Editing an antibody against a DUF721 domain-containing protein

The target is a DUF721 domain-containing protein from Acidobacteriaceae. Its site spans a helical surface and the neighbouring strands and loops, and the binder is an antibody Fv.

Target sequence: MQNMRDILRGSLGRSLRELPDEDRLAAAWPVACGAALAGHGEVLHLDAERVLHVRVAGSEWMKQFLHMRSALANDLARIAAVRFNGIHFEEREVCGHGLARHPQNPRRSKR

Starting design: VH: QVQLQQSGAELMKPGASVKISCKATGYTFTDYAMAWVKQRPGHGLEWIGEILAPYDYTNYNEKFKGKATFTADTSSNTAYMQLSSLTSEDSAVYYCARHSWPPNIIDYWGQGTTLTVSS VL: DIQMTQTTSSLSASLGDRVTISCRASQDTRLGLNWYQQKPDGTVKLLIYYASKLQSGVPSRFSGSGSGTDYSLTISNLEQEDIATYFCQQPGISPLTFGGGTKLEIK

Predicted complex (target, then binder):
């Protein structure tokens, strides 16, 4: 944990400052979650309301991520140095090409 | 149009249990958590907790663990809160309210259910 | 738990006035702050979310501002239907907590 934060600050600090907020949050995701959880969630995008959308691999992981949502949001904001309005977890598959007709009010079937 | 219709007022004796219902219409019930909020005269609003039915996810304010129990029936789009071992301190108005897509925002509220606990 | 403090519990103002209601959090909640209106009949609705975003259907005379620990709700051009109690609420740290409320009366 501490080594990963040092690596992000030291090695990636300059390049992170030039990245869009969404990419900085995505880079922070594994550090905020830790190794055990990071692979069970995938950062999708940061929407116009500045809510970070994260796909979660299955209902059991959904429960755990929901329990941790507030702590993860605070850790992500600190690690990425990005202010945002929170995390929305969804249990859907990322569509391939051409995300579709579904607007920013996402539904589970959209996944 | 989002609407949350709560069950009617309750008059209960100490030591009893009560179950308050909240029927949701106008949105996909399983997509949103339902919050429960207590209001005593002069005490403002207290968040009791929330339920997200598809995941059997509940999160209780520690103050209300053992007092409140949340359930939901996705076939009738109805959330329930049971209050056990009632005392006069449980006399309050109780609201259900929907958590919206932006997290931790409570956007639509039920009309409230008045509970009176008296001996 | 995050304590939300509304130091003014009651406020009197005249129609057409501009009023400001303050709210302070015991620590930075990170996600801004929400404001709710409770009418005398008990009806509650969301006015402002994430400090300054106006909920759909809320008149533009309502606005919110602030960051960190200090927040305010402003009602410009006060109208009769604005008689209500106003609650702030922090959305960022479980358990979610509300301020004690500010009752607005027309003199």
């Amino acid at each position: 944990m501490q080594n990963m934060r040092d690596i992000l600050r030291g090695s990636l600090g300059r390049s992170l400052r030039e990245l869009p907020d969404e990419d900085r949050l995505a880079a922070a995701w594994p550090v905020a979650c830790g190794a055990a959880l990071a692979g069970h969630g995938e950062v999708l995008h940061l929407d116009a309301e500045r809510v970070l959308h994260v796909r979660v691999a299955g209902s059991e992981w959904m429960k755990q991520f929901l329990h941790m949502r507030s702590a993860l949001a605070n850790d992500l904001a600190r690690i990425a140095a990005v202010r945002f309005n929170g995390i929305h977890f969804e249990e859907r598959e990322v569509c391939g090409h051409g995300l579709a007709r579904h607007p920013q009010n996402p539904r589970r079937s959209k996944r | 149009q989002v609407q949350l219709q709560q069950s009617g007022a309750e008059l209960m004796k100490p030591g009893a249990s009560v179950k308050i219902s909240c029927k949701a219409t106008g949105y996909t019930f399983t997509d949103y958590a339902m919050a429960w909020v207590k209001q005593r005269p002069g005490h403002g609003l207290e968040w009791i907790g929330e339920i997200l039915a598809p995941y059997d996810y509940t999160n209780y304010n520690e103050k209300f663990k053992g007092k409140a129990t949340f359930t939901a029936d996705t076939s009738s789009n109805t959330a329930y809160m049971q209050l056990s071992s009632l005392t006069s301190e449980d006399s309050a108005v109780y609201y259900c309210a929907r958590h919206s897509w932006p997290p931790n925002i409570i956007d639509y509220w039920g009309q409230g259910t008045t509970l009176t606990v008296s001996s | 738990d995050i304590q939300m403090t509304q130091t003014t519990s009651s406020l009197s103002a005249s129609l057409g006035d501009r009023v400001t209601i303050s709210c302070r959090a015991s620590q930075d909640t990170r996600l801004g702050l929400n404001w709710y209106q409770q009418k005398p009949d008990g009806t509650v609705k969301l006015l402002i979310y994430y400090a300054s975003k106006l909920q759909s259907g809320v008149p533009s005379r309502f606005s919110g501002s602030g960051s960190g620990t200090d927040y305010s709700l402003t009602i410009s051009n006060l109208e009769q239907e604005d008689i209500a109690t106003y609650f702030c609420q922090q959305p960022g740290i479980s358990p979610l907590t509300f301020g004690g409320g500010t009752k607005l009366e027309i003199k």

Every structure here is computed rather than measured, as is every verdict on whether an edit helps, harms or preserves binding. Numbering runs sequentially along each chain and follows no antibody scheme. The starting design is the first running best, and edits carry forward only when a candidate takes its place.

Problem: Suppose the light chain takes lysine in place of Gly32, which has no steady target contact, and leucine in place of Gly92, whose backbone hydrogen-bonds to target Ser70. What happens to binding?

Solution: Predicted binding decreases sharply, and no reliable pose emerges. Either side chain might crowd a space that glycine leaves open, and lysine also brings a charge to accommodate.

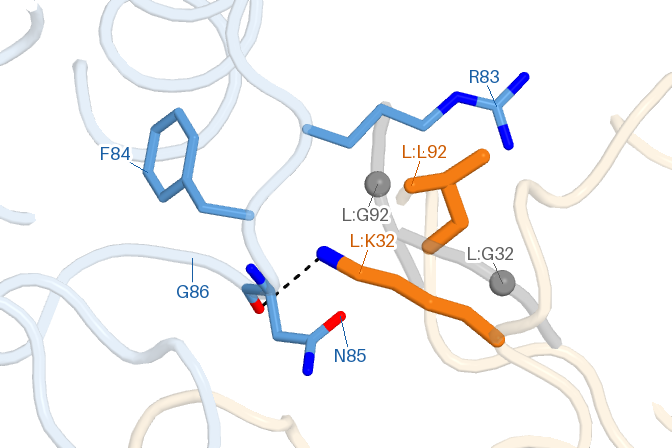
Light-chain lysine in place of Gly32 and leucine in place of Gly92, old in gray and new in orange, with target Arg83 to Gly86 in blue. Throughout, dashed lines are the polar contacts of just the one model drawn; the text goes by what most predictions agree on, which may be fewer bonds.

Problem: Light-chain Arg30 hydrogen-bonds to target Asn74 and Arg83, while light-chain Lys53 grazes target Ala48, Glu49 and Asn85. With serine in place of Arg30 and arginine in place of Lys53, does the binder hold on as well?

Solution: Yes, about as well in the prediction, so the running best stays. Light-chain Ser30 bonds only to target Asn74, and the bond to target Ser70 disappears, but light-chain Arg53 forms a salt bridge with target Glu49. Gains and losses may cancel.

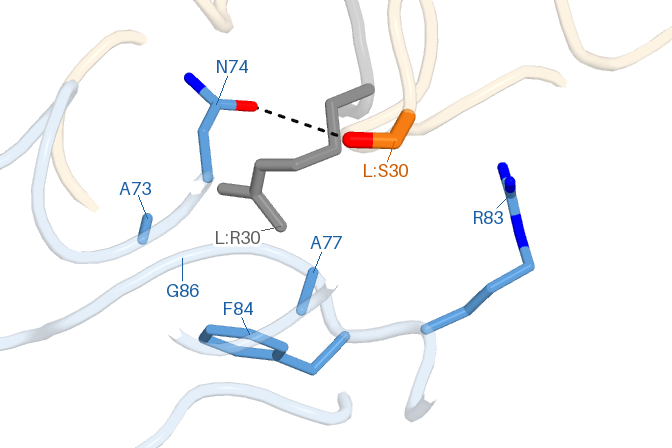
Light-chain serine in place of Arg30, with target Asn74, Ala77 and Arg83.

Problem: This candidate has heavy-chain asparagine in place of Asp31 and proline in place of Trp101, plus light-chain asparagine in place of Gly92. Asp31 has no steady contact, Trp101 rests against target His88, and Gly92 bonds to target Ser70. Would it bind better or worse?

Solution: Far worse, by prediction, with no convincing pose. Proline removes a broad aromatic surface and constrains the backbone, a plausible cause, though the other edits may contribute.

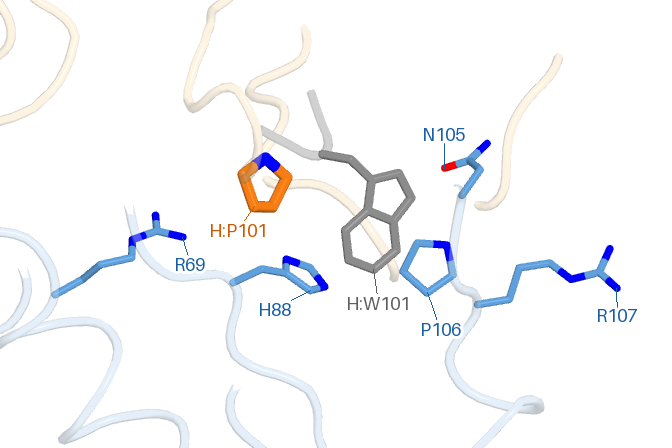
Heavy-chain proline in place of Trp101, laid onto the earlier pose, with target Arg69 and His88.

Problem: Heavy-chain Asp56 brushes target Lys63, and heavy-chain Tyr57 lies against target Leu66 and His67. Do glutamate in place of Asp56 and isoleucine in place of Tyr57 strengthen or weaken the complex?

Solution: They greatly weaken the modelled complex, leaving its arrangement uncertain. Branched isoleucine may be unable to cover the helix as a flat ring does.

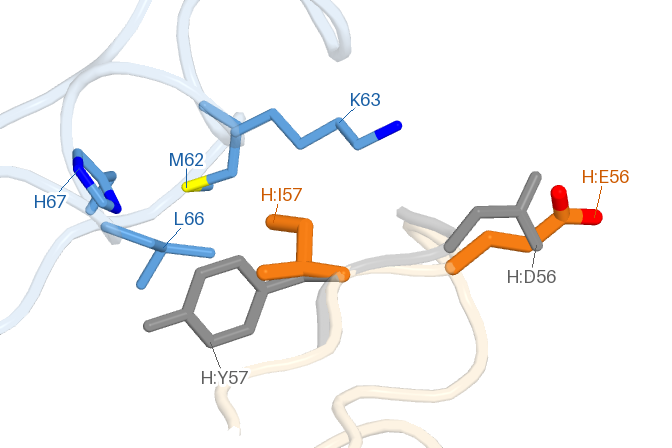
Heavy-chain glutamate in place of Asp56 and isoleucine in place of Tyr57, laid onto the earlier pose, with target Lys63, Leu66 and His67.

Problem: Heavy-chain Tyr55 sits against target Ser59 and Met62 and hydrogen-bonds to target Glu91. Heavy-chain Asn104 just reaches target Arg69. Is asparagine in place of Tyr55, with histidine in place of Asn104, bad news?

Solution: Yes, very bad news for predicted binding, and no dependable pose remains. Asparagine is probably too short to supply both the packing and the hydrogen bond of tyrosine, although its effect is not isolated.

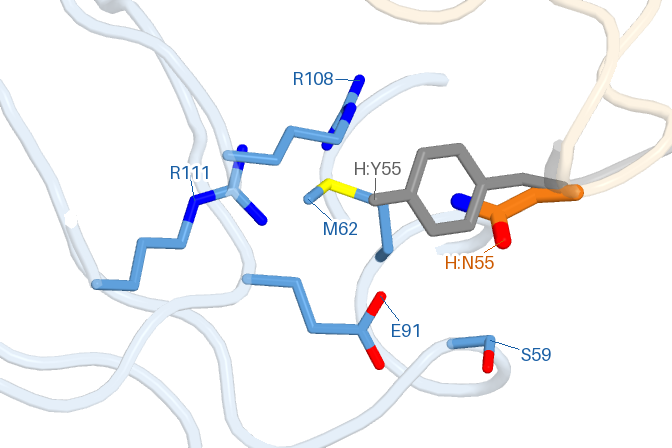
Heavy-chain asparagine in place of Tyr55, laid onto the earlier pose, with target Ser59, Met62 and Glu91.

Problem: Heavy-chain alanine in place of Thr30, which lacks steady contacts, accompanies light-chain asparagine in place of Arg30 and histidine in place of Tyr49. Arg30 bonds to target Asn74 and Arg83, and Tyr49, in the framework, to target Glu49. Is binding gained or reduced?

Solution: Neither; computed binding is about unchanged, and the edits are dropped. In a shifted pose, light-chain Asn30 meets target Ala77 and bonds to target Arg83, while light-chain His49 keeps the bond to target Glu49. Both positions seem to accept other hydrogen-bonding side chains.

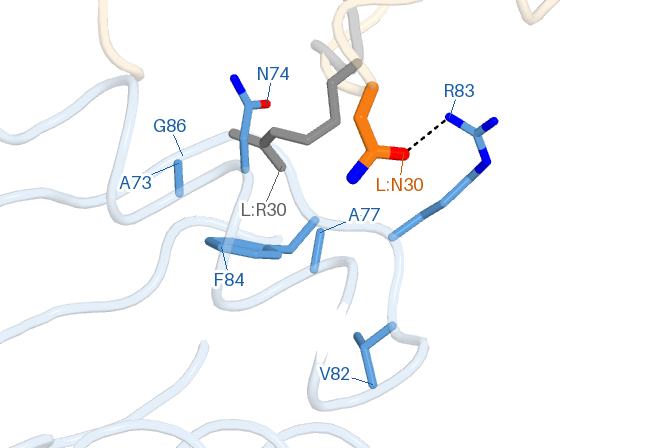
Light-chain asparagine in place of Arg30, with target Asn74, Ala77 and Arg83.

Problem: Suppose the heavy chain takes glutamate in place of Ala33 in CDR-H1 and phenylalanine in place of Leu52 in CDR-H2. Ala33 has no steady contact, and Leu52 only grazes target Leu66. What happens to binding?

Solution: Predicted binding increases greatly, making this the running best. The pose shifts, and heavy-chain Glu33 and Glu50 both form salt bridges with target Arg69. Heavy-chain Phe52 and Tyr55 press against target Leu66, though the bond to target Ser70 is lost. Acids around an arginine and rings around a leucine probably explain the gain, but the two edits cannot be credited separately.

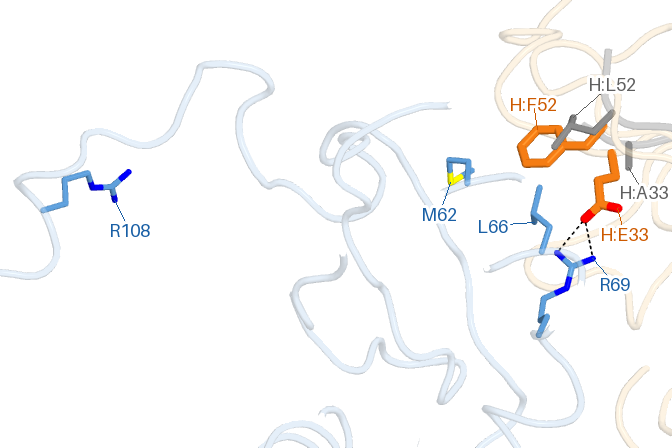
Heavy-chain glutamate in place of Ala33 and phenylalanine in place of Leu52, with target Met62, Leu66 and Arg69.

Problem: The backbone of heavy-chain Asp56 now bonds to target Lys63, and heavy-chain Asn104 bonds to the backbone of target Asn85. With glycine in place of Asp56 and aspartate in place of Asn104, does the binder hold on as well?

Solution: No, its predicted hold is much weaker. The pose moves and both hydrogen bonds give way to glancing contacts. Glycine may loosen its loop, while aspartate lacks the hydrogen-bond donor of asparagine's side chain.

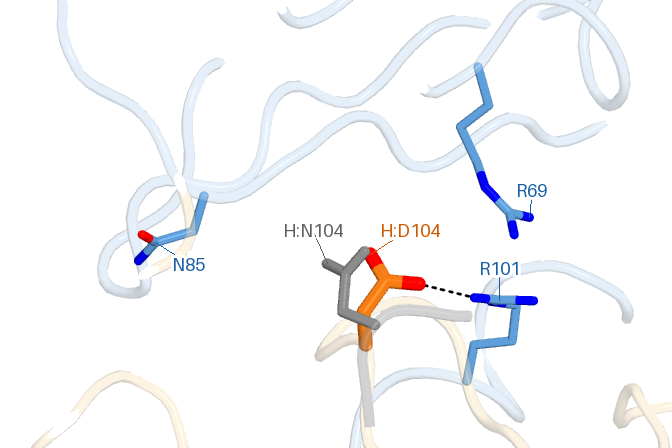
Heavy-chain aspartate in place of Asn104, the old binder laid onto the new pose, with target Arg69 and Asn85.

Problem: Heavy-chain Glu50 pairs with target Arg69, and heavy-chain Tyr57 covers target Leu66 and His67. Would a candidate with tyrosine in place of Glu50 and tryptophan in place of Tyr57 bind better or worse?

Solution: Much worse than the running best, in the prediction, and it cannot be placed reliably. Losing a charge partner for target Arg69 while adding bulk at both positions is a likely cause.

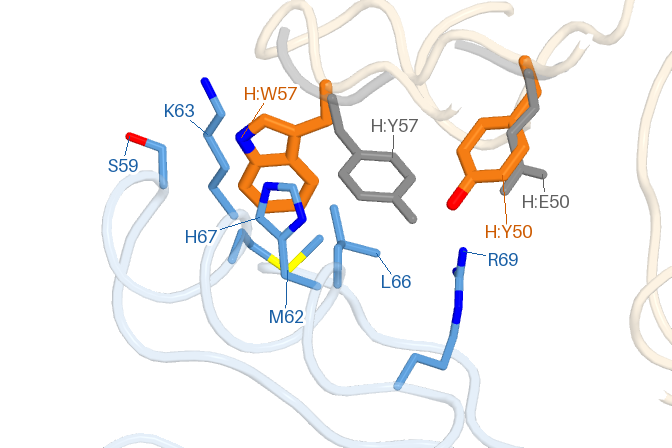
Heavy-chain tyrosine in place of Glu50 and tryptophan in place of Tyr57, laid onto the earlier pose, with target Leu66, His67 and Arg69.

Problem: Heavy-chain Tyr55 touches target Ser59, Met62 and Leu66 and bonds to target Glu91. Light-chain Tyr49 now only skims target Glu49. Do histidine in place of Tyr55 and glycine in place of Tyr49 strengthen or weaken the complex?

Solution: They weaken the computed complex severely, leaving no trustworthy pose. Histidine's smaller ring may fail to span the helix and target Glu91, and removing the framework side chain may also cost support.

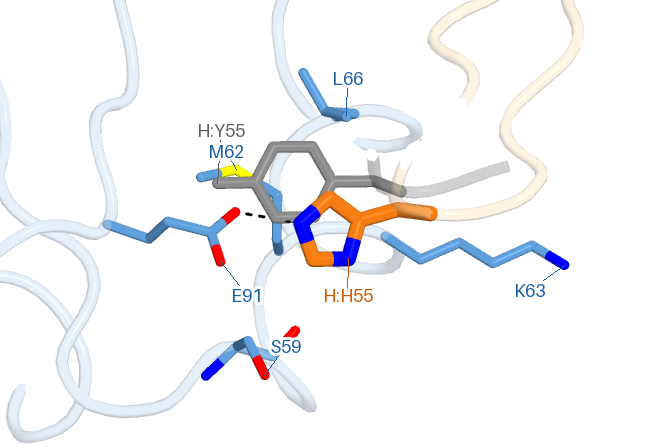
Heavy-chain histidine in place of Tyr55, with target Ser59, Met62, Leu66 and Glu91.

Problem: Heavy-chain threonine in place of Glu50 and asparagine in place of Tyr55 come with light-chain glutamate in place of Tyr49. The old residues respectively pair with target Arg69, span target Met62 and Glu91, and skim target Glu49. Is this bad news?

Solution: Yes, predicted binding falls steeply, with no clear pose. The edits remove an acid and two rings and may set like charges together at target Glu49; any of these could matter.

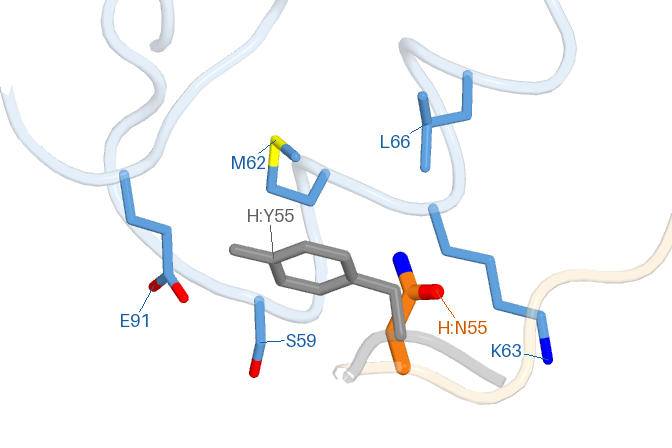
Heavy-chain asparagine in place of Tyr55, laid onto the earlier pose, with target Met62, Leu66 and Glu91.

Problem: Heavy-chain CDR-H3 takes glycine in place of His99 and arginine in place of Pro102, alongside light-chain leucine in place of Gly92. Only Pro102 currently has steady contacts, with target Val51 and Gly86. Is binding gained or reduced?

Solution: Gained, by prediction, and this becomes the running best. Heavy-chain Arg102 takes over a salt bridge to target Glu49 from light-chain Lys53, despite lying near positively charged target Arg111. As the pose shifts, heavy-chain Asp56 pairs with target Lys63, and heavy-chain Trp101 gains packing against target Val51 and a backbone bond to target His88. Together these apparently outweigh lost contacts with target Arg69 and Asn85. Heavy-chain Gly99 makes no steady contact. Light-chain Leu92 merely brushes target Ser70 and Asn74, and its acceptance here casts suspicion on light-chain Lys32 in the first candidate.

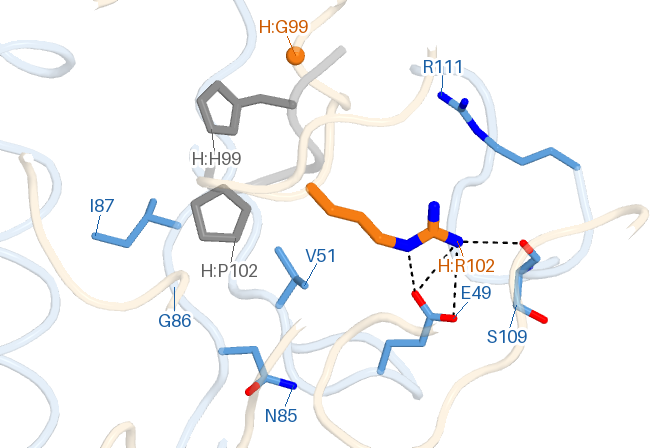
Heavy-chain arginine in place of Pro102 and glycine in place of His99, with target Glu49, Val51 and Arg111.

Problem: Suppose the heavy chain takes aspartate in place of Arg98, which has no steady contact, and histidine in place of Trp101, which lies against target Val51, His53, His88 and Arg111. What happens to binding?

Solution: Computed binding decreases greatly. In a shifted pose, heavy-chain His101 keeps only the packing against target His88. The smaller ring probably covers too little of the strands, and the charge reversal may also disturb the loop's base.

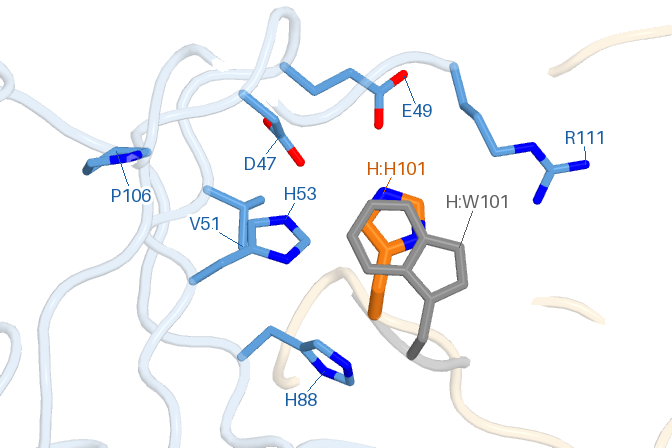
Heavy-chain histidine in place of Trp101, with target Val51, His53 and His88.

Problem: Heavy-chain leucine in place of Phe52 and serine in place of Arg102 join light-chain tyrosine in place of Leu31. The old residues contact target Leu66, Glu49 and Asn85, respectively. Does the binder hold on as well?

Solution: No, it is predicted to hold on less well. Light-chain Tyr31 reaches both target Phe84 and Asn85, but heavy-chain Leu52 hardly meets target Leu66, and heavy-chain Ser102 offers target Glu49 only a hydrogen bond. The thinner packing and lost salt bridge seem to outweigh the added contact.

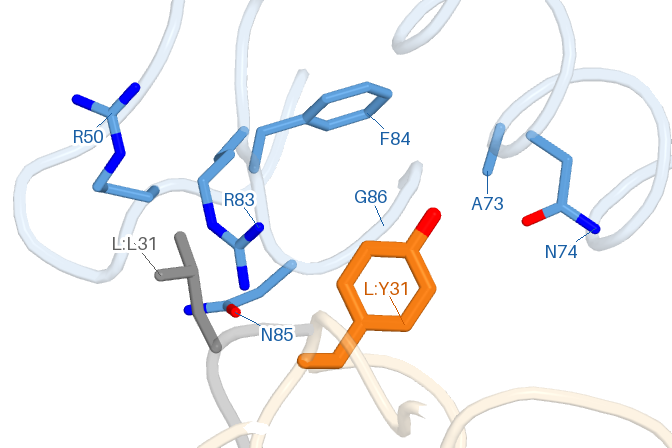
Light-chain tyrosine in place of Leu31, with target Arg83, Phe84 and Asn85.

Problem: Heavy-chain Asp56 holds target Lys63 by a salt bridge and a backbone bond, and heavy-chain Tyr57 covers target Leu66 and His67. Would a candidate with phenylalanine in place of Asp56 and tryptophan in place of Tyr57 bind better or worse?

Solution: Far worse, as modelled. Heavy-chain Trp57 touches all three target residues, but heavy-chain Phe56 only grazes the lysine, and heavy-chain Tyr55 leaves target Leu66. Extra aromatic surface appears a poor substitute for the charge pair.

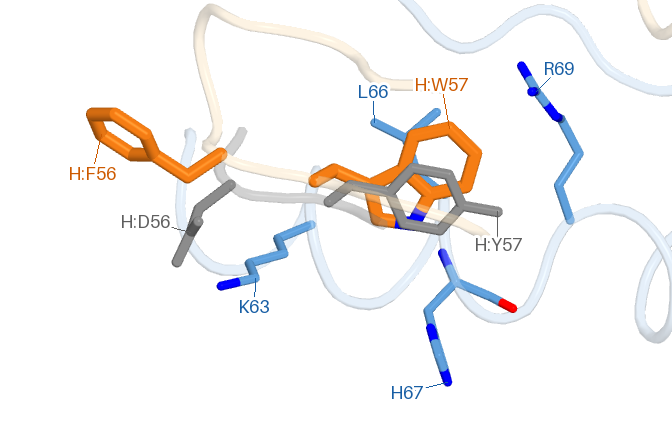
Heavy-chain phenylalanine in place of Asp56 and tryptophan in place of Tyr57, with target Lys63, Leu66 and His67.

Problem: Neither heavy-chain Pro54 in CDR-H2 nor heavy-chain Ile106 in CDR-H3 steadily touches the target. Do lysine in place of Pro54 and leucine in place of Ile106 strengthen or weaken the complex?

Solution: They strengthen the predicted complex, which becomes the running best. Heavy-chain Lys54 just reaches target Glu91, and heavy-chain Leu106 has no steady contact. Elsewhere, light-chain Arg30 settles against target Arg83, and light-chain Ile93 against target Ser70. The edited residues' own contacts do not explain the gain, which may be indirect.

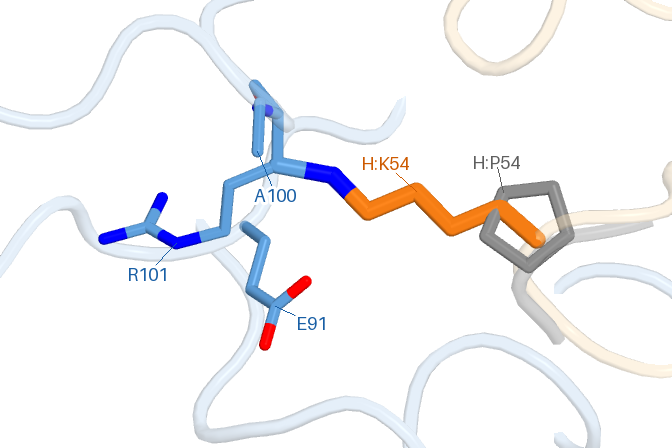
Heavy-chain lysine in place of Pro54, with target Glu91, Ala100 and Arg101.

Problem: The heavy chain takes phenylalanine in place of Asp31, leucine in place of Phe52 and phenylalanine in place of Tyr55. Asp31 lacks steady contacts, both old rings touch target Leu66, and Tyr55 also bonds to target Glu91. Is this bad news?

Solution: Yes, expected binding drops heavily, and no firm pose is found. Loss of the tyrosine hydroxyl and reduced cover for target Leu66 are plausible causes, though neither is tested alone.

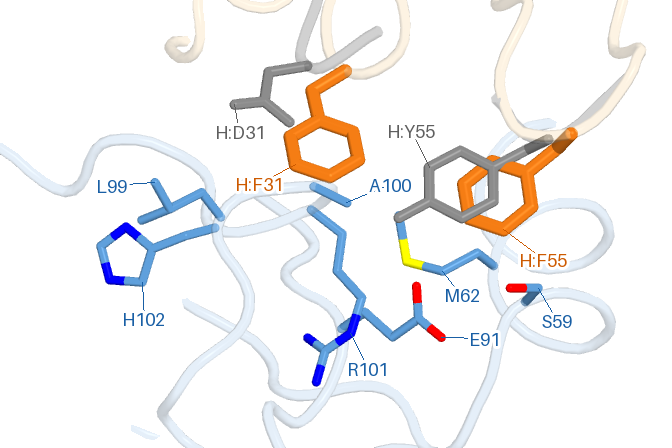
Heavy-chain phenylalanine in place of both Tyr55 and Asp31, laid onto the earlier pose, with target Ser59, Met62 and Glu91.

Problem: Heavy-chain Tyr55 and Tyr57 together cover target Ser59, Met62, Leu66, His67 and Glu91. Is binding gained or reduced with serine in place of Tyr55 and tryptophan in place of Tyr57?

Solution: Greatly reduced, in the prediction, with the pose unresolved. Serine keeps a hydroxyl but lacks tyrosine's ring and reach, and a larger ring nearby apparently cannot compensate.

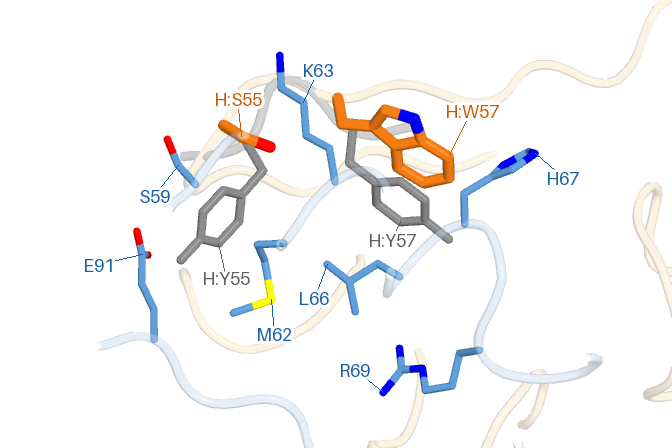
Heavy-chain serine in place of Tyr55 and tryptophan in place of Tyr57, with target Met62, Leu66, His67 and Glu91.

The best design overall carries heavy-chain Glu33, Phe52, Lys54, Gly99, Arg102 and Leu106, plus light-chain Leu92. It is predicted to bind far better than the start, through a confidently modelled interface.

Final design: VH: QVQLQQSGAELMKPGASVKISCKATGYTFTDYEMAWVKQRPGHGLEWIGEIFAKYDYTNYNEKFKGKATFTADTSSNTAYMQLSSLTSEDSAVYYCARGSWRPNILDYWGQGTTLTVSS VL: DIQMTQTTSSLSASLGDRVTISCRASQDTRLGLNWYQQKPDGTVKLLIYYASKLQSGVPSRFSGSGSGTDYSLTISNLEQEDIATYFCQQPLISPLTFGGGTKLEIK

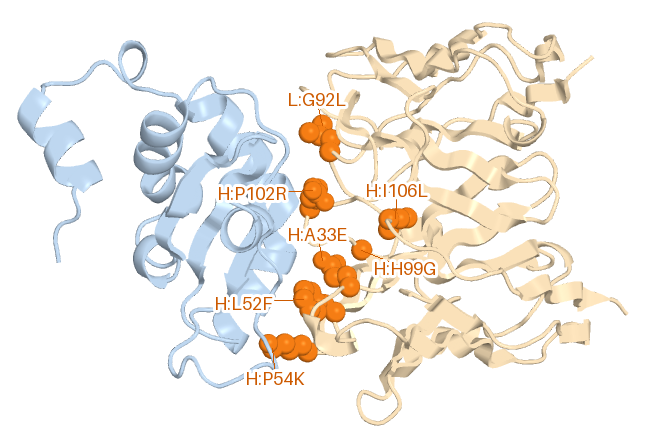
The whole final complex, with the target pale blue, the binder pale orange and side chains that differ from the start as orange spheres.

The predictions favor aromatic packing flanked by matched charges. On the helical surface, they favor the rings of heavy-chain Phe52, Tyr55 and Tyr57 around target Leu66, with Tyr55 also bonding to target Glu91. Acids suit the basic residues there: heavy-chain Glu33 and Glu50 for target Arg69, and heavy-chain Asp56 for target Lys63. By the strands, they favor broad heavy-chain Trp101 against target His53 and His88, and positive heavy-chain Arg102 beside target Glu49. Light-chain Asp28, Arg30, Leu31 and Tyr50 cover the target loop from Arg83 to Asn85, and light-chain positions 30 and 49 tolerate some other hydrogen-bonding residues.

Because the edits come in groups, each positional preference is an inference. With that caution, the predictions favor leaving light-chain Gly32 small, keeping the acids that face target Lys63 and Arg69, and avoiding replacement of heavy-chain Tyr55, Tyr57 or Trp101.